Student: The target is a bacterial phycobilisome protein: MNKSQLLQTCNQLKQVSETAAMEYASKANKLVSEMNVLMLARPDIEALVGKENLAMMQDNHSNHIRFITSILKDFNSEVLVETILWVFRAYRSRGFSTNYWAAQLNTWVQLIECELTVASYNEVLPLYEWMQVNIPIFVKLSDEMLESPNN

The starting binder is a nanobody: EVQLVESGGRLVRTGGSLRLSCAASGFNFTIIVMGWFRQAPGKEREVVAAINMESGSAWHADSVKGRFTISRDNAKNTVYLQMNSLKPEDTAVYYCAAVFTSRTTGRLASYWGQGTQVTVSS

Computed backbone of the complex, before any changes:
Amino acid sequence: MNKSQLLQTCNQLKQVSETAAMEYASKANKLVSEMNVLMLARPDIEALVGKENLAMMQDNHSNHIRFITSILKDFNSEVLVETILWVFRAYRSRGFSTNYWAAQLNTWVQLIECELTVASYNEVLPLYEWMQVNIPIFVKLSDEMLESPNN
Amino acid sequence: EVQLVESGGRLVRTGGSLRLSCAASGFNFTIIVMGWFRQAPGKEREVVAAINMESGSAWHADSVKGRFTISRDNAKNTVYLQMNSLKPEDTAVYYCAAVFTSRTTGRLASYWGQGTQVTVSS
Repeated sequence: MNKSQLLQTCNQLKQVSETAAMEYASKANKLVSEMNVLMLARPDIEALVGKENLAMMQDNHSNHIRFITSILKDFNSEVLVETILWVFRAYRSRGFSTNYWAAQLNTWVQLIECELTVASYNEVLPLYEWMQVNIPIFVKLSDEMLESPNN
Repeated sequence: EVQLVESGGRLVRTGGSLRLSCAASGFNFTIIVMGWFRQAPGKEREVVAAINMESGSAWHADSVKGRFTISRDNAKNTVYLQMNSLKPEDTAVYYCAAVFTSRTTGRLASYWGQGTQVTVSS
């Protein structure tokens, strides 16, 4: 799958309701706090992100929540795809394991299920599932960009 | 339903020591992780320490490493924060948090305590 085909799959995602977007935004600080404590206490966390990168990982959690809040409020498939590929590339160049992405996204799904109403969770979940399913494609495309220094 | 009760916050002098405790109570849950956060006036809440309740794997923020130690007592569902060499910068409300699996639904849930004030005087 190339980037254009990935974008086509992304275009099938729907804009969530204002209620769901606002609820996600209202829980942002709590979600980041829960993600940080869960991930920092993982016995394997240094293997996933690198011993020197725990602060960078916490920045990633904060950036993820801010970015997803923006996407939920005003869905833009091109912004979503470009930002994800940039994030994957940036963190891979710093030595994050590709296994980190599955661990992180699985944890986000569990946390949004716990924090959002069922209605909002059901609206937001398709975005997270789309990210989970496409991790192999994000890795492939971002690694190709790393092999091309001008990308 | 889970409840967290923090205790131990008080006024101490610079260089002093203090131990905070946080006890979790309730039914039908398995605690995964507990942690301590702090919030100073006008600042964002920050994670200070976290501990995996099964493995005992612990993490401490760089600002407190070597001075604060998180520990657990699984028999009591309790975590402690031993705070040594206290500085005025450590003045904050300290919050305990827990993430657990509900035995009823199998899903994650979380709870935050009410907070305990720690004040470090010059």

Where do they meet?

Tutor: On a mostly helical surface. Every structure and outcome here comes from computation, not experiment, and numbering runs sequentially along each chain, without an antibody scheme.

The target's Ser33, Val37, Leu38, Leu40 and Ala41 form a largely nonpolar strip. Against it the binder sets Val33 from CDR1, Ala50, Asn52 and Trp59 from CDR2, Val99 from CDR3, and framework residues Phe37 and Trp112. Binder Ser57 meets target Pro43 in a loop. In CDR3, Arg107 forms a salt bridge with target Glu113, Leu108 rests against target Gln110, and Ser110 hydrogen-bonds to target Glu34 and Glu115.

Student: Each round mutates the parent, the best binder so far. What happens with proline in place of Trp59 and serine in place of Arg107?

Tutor: The predicted effect is strongly negative. In the parent, Trp59 covers target Leu40 and Arg107 pairs with target Glu113. The variant cannot be placed reliably, and the two mutations' effects cannot be separated.

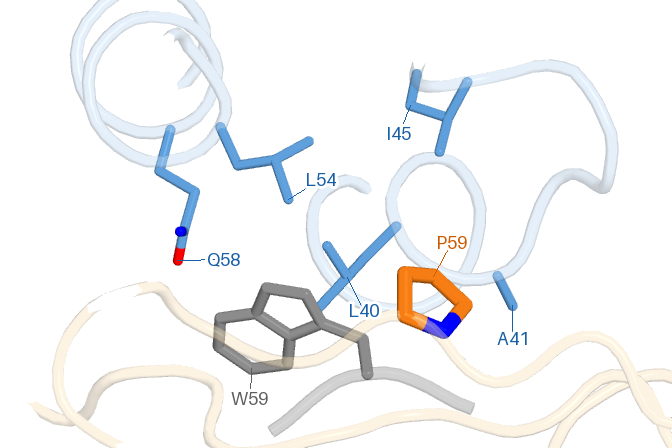
Proline in place of Trp59 near target Leu40 and Leu54, with the old side chain gray, the new one orange and target residues blue. Throughout, dashed lines are the polar contacts of just the one model drawn; only those that persist from model to model count as bonds in the text.

Student: And glutamine in place of Ala50, with tyrosine in place of Leu108?

Tutor: That scores far below the parent. Ala50 normally sits against target Val37, and Leu108 against target Gln110. Both replacements are larger and more polar, so crowding is plausible, but there is no dependable complex to confirm it.

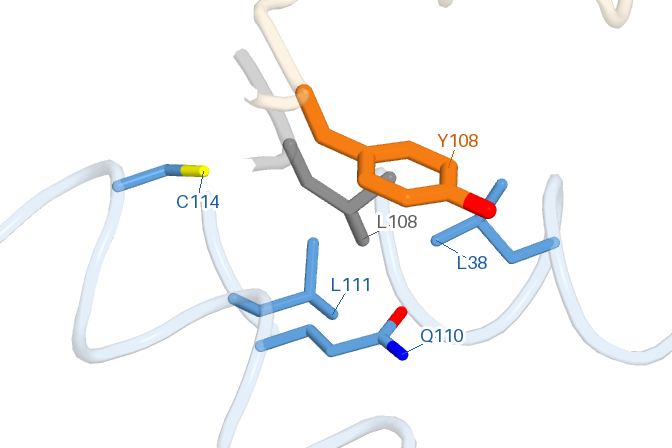
Tyrosine in place of Leu108, with target Leu38, Gln110, Leu111 and Cys114.

Student: What about phenylalanine in place of Val99?

Tutor: It is predicted to bind much better and becomes the parent. Valine reaches only target Leu38, whereas the ring spans Glu34, Val37 and Leu38, probably filling spare room along the helix. Binder Val33, Val47 and Leu108 also gain contact with target Ala41, Val37 and Leu111, respectively, although binder Ser110 loses its packing against target Glu34.

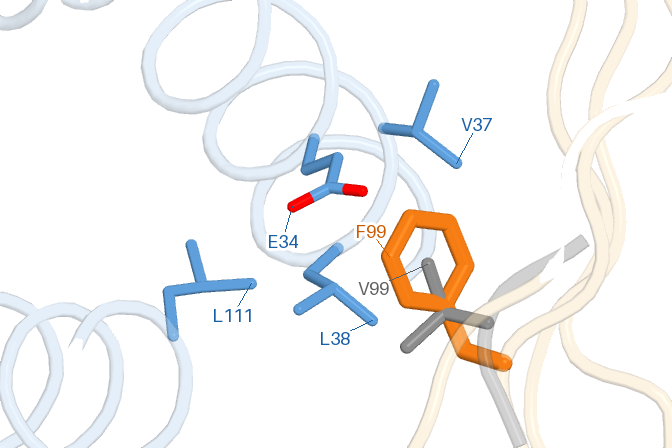
Phenylalanine in place of Val99, with target Glu34, Val37, Leu38 and Leu111.

Student: Next, methionine in place of Ile51 and tryptophan in place of Arg107?

Tutor: The pair is inferior by the score. Either residue at position 51 only grazes target Ala41, while tryptophan gives up the salt bridge to target Glu113 and finds no lasting partner. That lost charge is the likelier cause. Meanwhile, binder Ser57 leaves target Pro43, and binder Asn52 gains a hydrogen bond to the backbone of target Ala41.

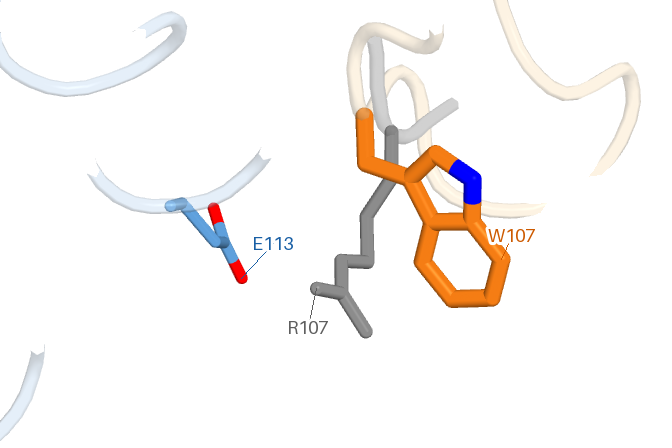
Tryptophan in place of Arg107, with target Glu113.

Student: How about phenylalanine in place of both Asn52 and Ser57?

Tutor: Predicted binding is much worse. The parent's Asn52 brushes target Ala41 and Pro43, and its Ser57 leans on that proline. Two rings may be too bulky here, though the variant's position is too uncertain to tell.

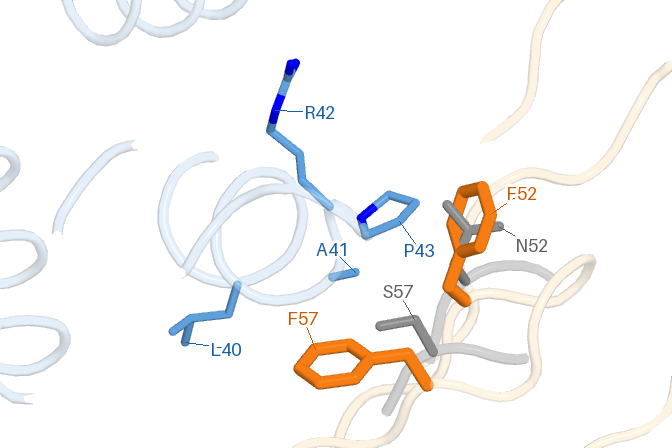
Phenylalanine in place of Asn52 and Ser57, with target Leu40, Ala41, Arg42 and Pro43.

Student: And phenylalanine in place of Asn52 alone?

Tutor: This also scores far below the parent, so that mutation is harmful by itself. The ring lies against target Pro43 and binder Ala50 gains target Ala41, but binder Leu108 loses target Leu111. Accommodating the ring may disturb the fit elsewhere.

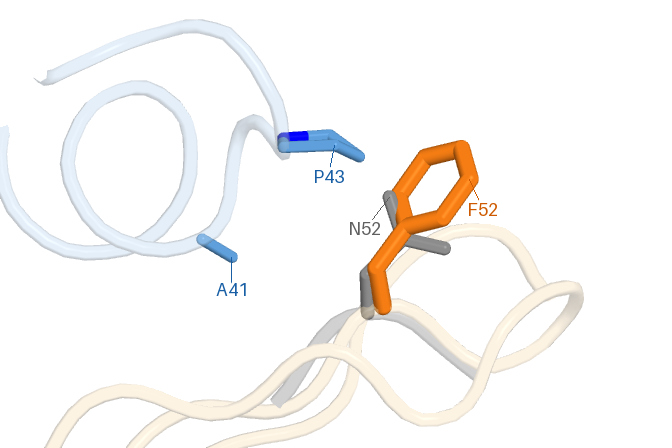
Phenylalanine in place of Asn52, with target Ala41 and Pro43.

Student: What does alanine in place of Phe99 do?

Tutor: It has a large negative predicted effect, and no trustworthy arrangement emerges. A methyl group presumably cannot cover target Glu34, Val37 and Leu38 as the ring does, consistent with valine also ranking below phenylalanine.

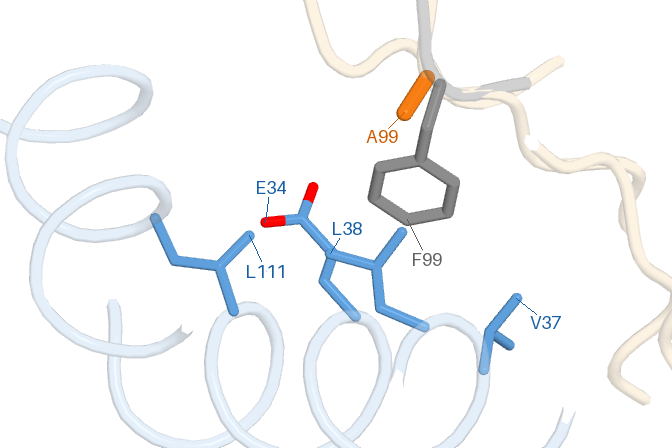
Alanine in place of Phe99, overlaid on the parent's pose, with target Glu34, Val37 and Leu38.

Student: And isoleucine in place of Trp59?

Tutor: By the score, it is far inferior. Isoleucine still touches target Leu40, but probably cannot match tryptophan's broad, flat surface. Binder Trp112 also loses target Ser33, while binder Asn52 gains a hydrogen bond to target Ala41's backbone.

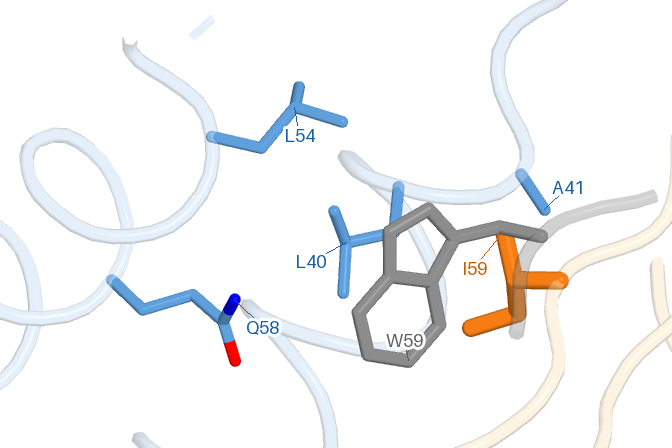
Isoleucine in place of Trp59, with target Leu40, Ala41, Leu54 and Gln58.

Student: What about proline in place of Ile31, with tyrosine in place of Ser57?

Tutor: This scores above the parent, and both mutations carry forward. Where serine meets only target Pro43, tyrosine spreads across Ala41, Arg42, Pro43 and Ile45. Binder Asn52 settles against that proline too, although binder Trp112 loses target Lys30 and Ser33. Position 31 makes no consistent contact before or after, so tyrosine seems the likelier contributor, but proline could matter by shaping CDR1.

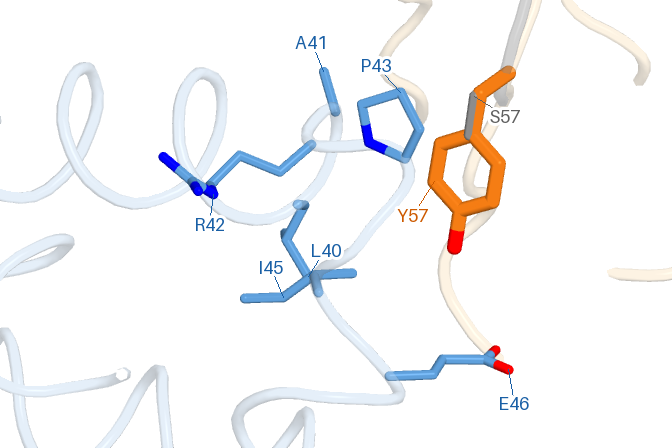
Tyrosine in place of Ser57, with target Ala41, Arg42, Pro43 and Ile45.

Student: On this parent, how does phenylalanine in place of Asn52 fare?

Tutor: It is again predicted to bind much worse. Position 52 trades target Pro43 for Glu34, Leu38 and Leu111, and binder Tyr57 loses target Ile45. Such different partners suggest that the binder shifts to make room for the ring.

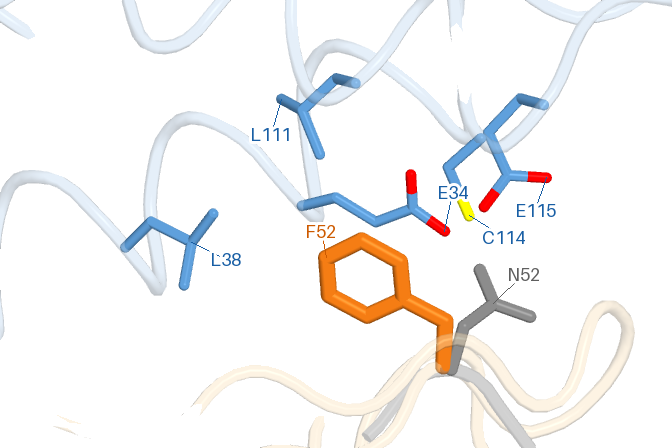
Phenylalanine in place of Asn52, with the parent overlaid on the new pose near target Glu34, Leu38 and Leu111.

Student: Then leucine in place of Trp59?

Tutor: The predicted effect is strongly negative. Tryptophan's contact with target Leu40 has no clear counterpart, because the variant lacks a reliable pose. Being hydrophobic appears insufficient here.

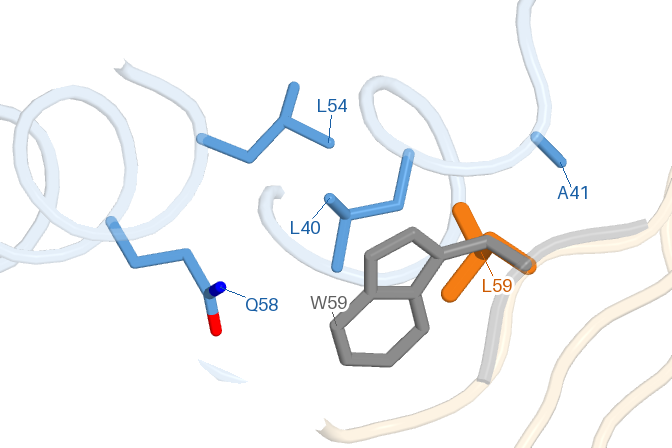
Leucine in place of Trp59, overlaid on the parent's pose, with target Leu40 and Leu54.

Student: And valine in place of Trp59?

Tutor: That lands far below the parent. Valine keeps contact with target Leu40, but binder Asn52 slips from target Pro43. As with isoleucine, merely reaching Leu40 seems a poor substitute for covering it with a large ring.

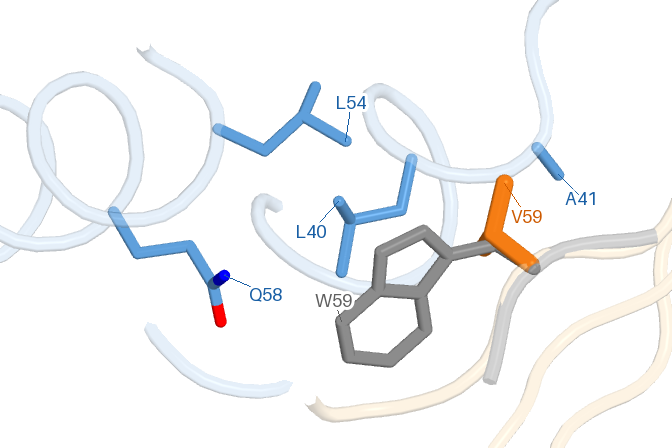
Valine in place of Trp59, with target Leu40, Ala41, Leu54 and Gln58.

Student: What happens with proline in place of Asn52?

Tutor: The variant is greatly inferior by the score. Position 52 leaves target Pro43 and only skims Ala41. Binder Tyr57 loses target Ala41 and Arg42, and binder Val33 loses target Leu38, though binder Trp112 regains target Lys30. Proline's rigid backbone may distort CDR2.

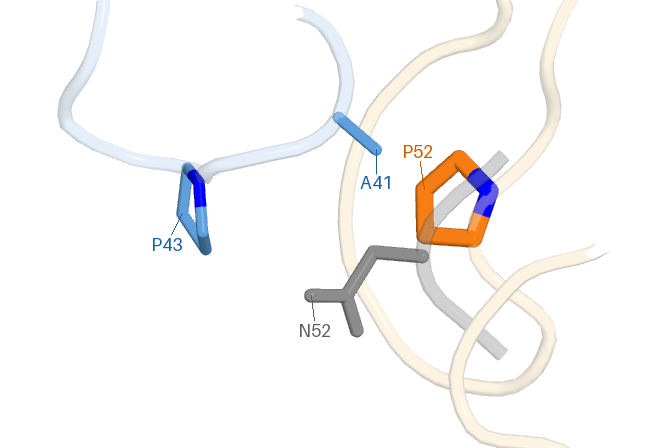
Proline in place of Asn52, with target Ala41 and Pro43.

Student: How about histidine in place of Leu108?

Tutor: It is predicted to bind far worse. Leucine nestles against target Gln110 and Leu111, whereas histidine makes only a glancing contact with target Cys114. The more polar ring probably suits this patch less than an aliphatic chain does.

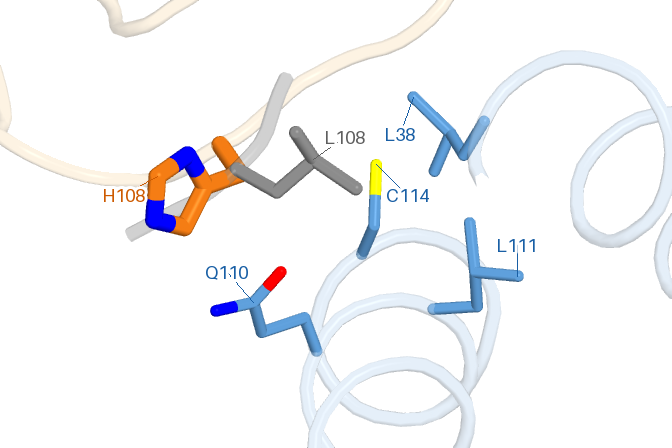
Histidine in place of Leu108, with target Leu38, Gln110, Leu111 and Cys114.

Student: And methionine in place of Ala50, with valine in place of Trp59?

Tutor: Together they score far below the parent, where these positions touch target Val37 and Leu40, respectively. No convincing complex forms in the model. Valine at 59 is already costly alone, so this says little about methionine.

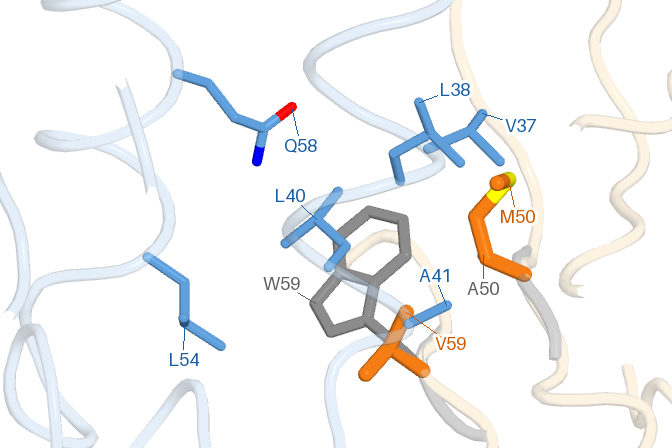
Methionine in place of Ala50 and valine in place of Trp59, overlaid on the parent's pose near target Val37 and Leu40.

Student: What about alanine in place of Ser55 and serine in place of Arg107?

Tutor: The predicted effect is negative. Position 55 stays at the fringe of target Pro43, while the short, neutral serine at 107 hardly reaches target Glu113. Losing the salt bridge is again the probable reason, although the arginine is not changed in isolation.

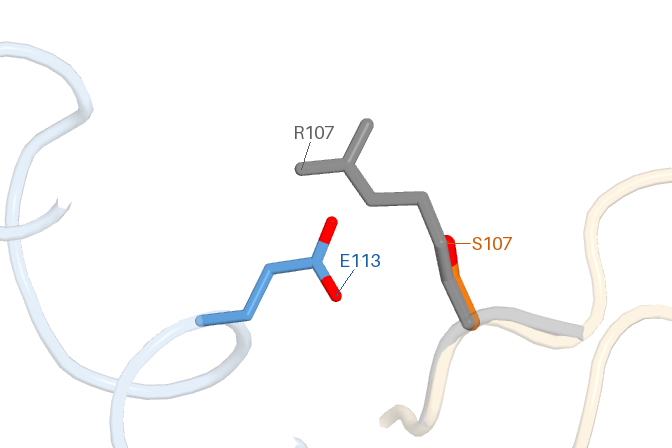
Serine in place of Arg107, with target Glu113.

Student: And alanine in place of Val33?

Tutor: It is superior by the score and is kept. Valine presses against target Leu38 and Ala41, while alanine only brushes those residues and Val37. Binder Asn52 gains packing against target Ala41 and binder Trp112 regains target Ser33, though binder Val47 loses target Val37. Less bulk here may let other residues seat better.

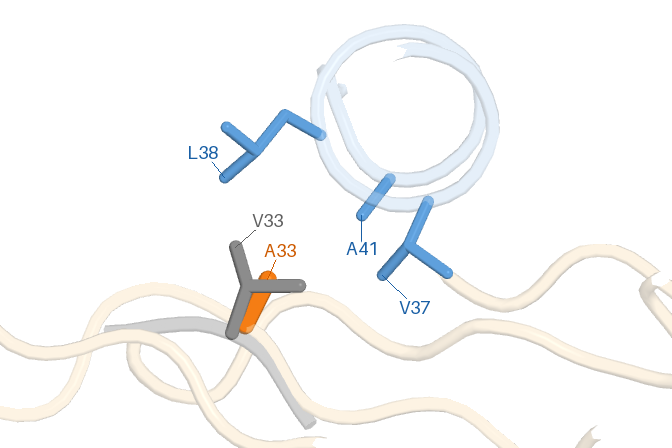
Alanine in place of Val33, with target Val37, Leu38 and Ala41.

Student: Which design ranks highest overall?

Tutor: The one carrying Pro31, Ala33, Tyr57 and Phe99. It has a confidently modelled interface and is predicted to bind far better than the start: EVQLVESGGRLVRTGGSLRLSCAASGFNFTPIAMGWFRQAPGKEREVVAAINMESGYAWHADSVKGRFTISRDNAKNTVYLQMNSLKPEDTAVYYCAAFFTSRTTGRLASYWGQGTQVTVSS

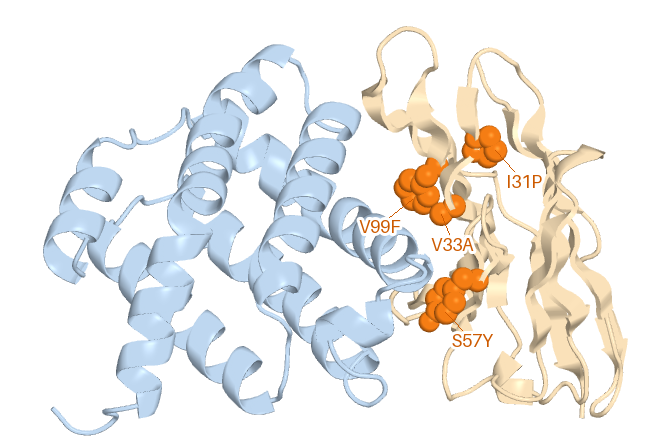
The whole final complex, with the target pale blue, the binder pale orange and side chains that differ from the start as orange spheres.

Student: So what does this target want from a binder?

Tutor: The predictions favor broad aromatic side chains at three binder positions: Phe99 over target Glu34, Val37 and Leu38, Trp59 on target Leu40, and probably Tyr57 around target Pro43. Nearby they favor compact residues: Ala33, and Asn52, which hydrogen-bonds to target Ala41's backbone. Binder Ala50 and Phe37 rest on target Val37, though neither is tested alone.

In CDR3, they favor aliphatic Leu108 against target Gln110 and Leu111, and apparently a positive charge at 107 facing target Glu113. Binder Ser110 and Trp112 add hydrogen bonds to target Glu34, with the serine also reaching target Glu115.

They disfavor smaller aliphatic residues at binder positions 59 and 99, phenylalanine or proline at 52, histidine at 108, and combinations that remove Arg107.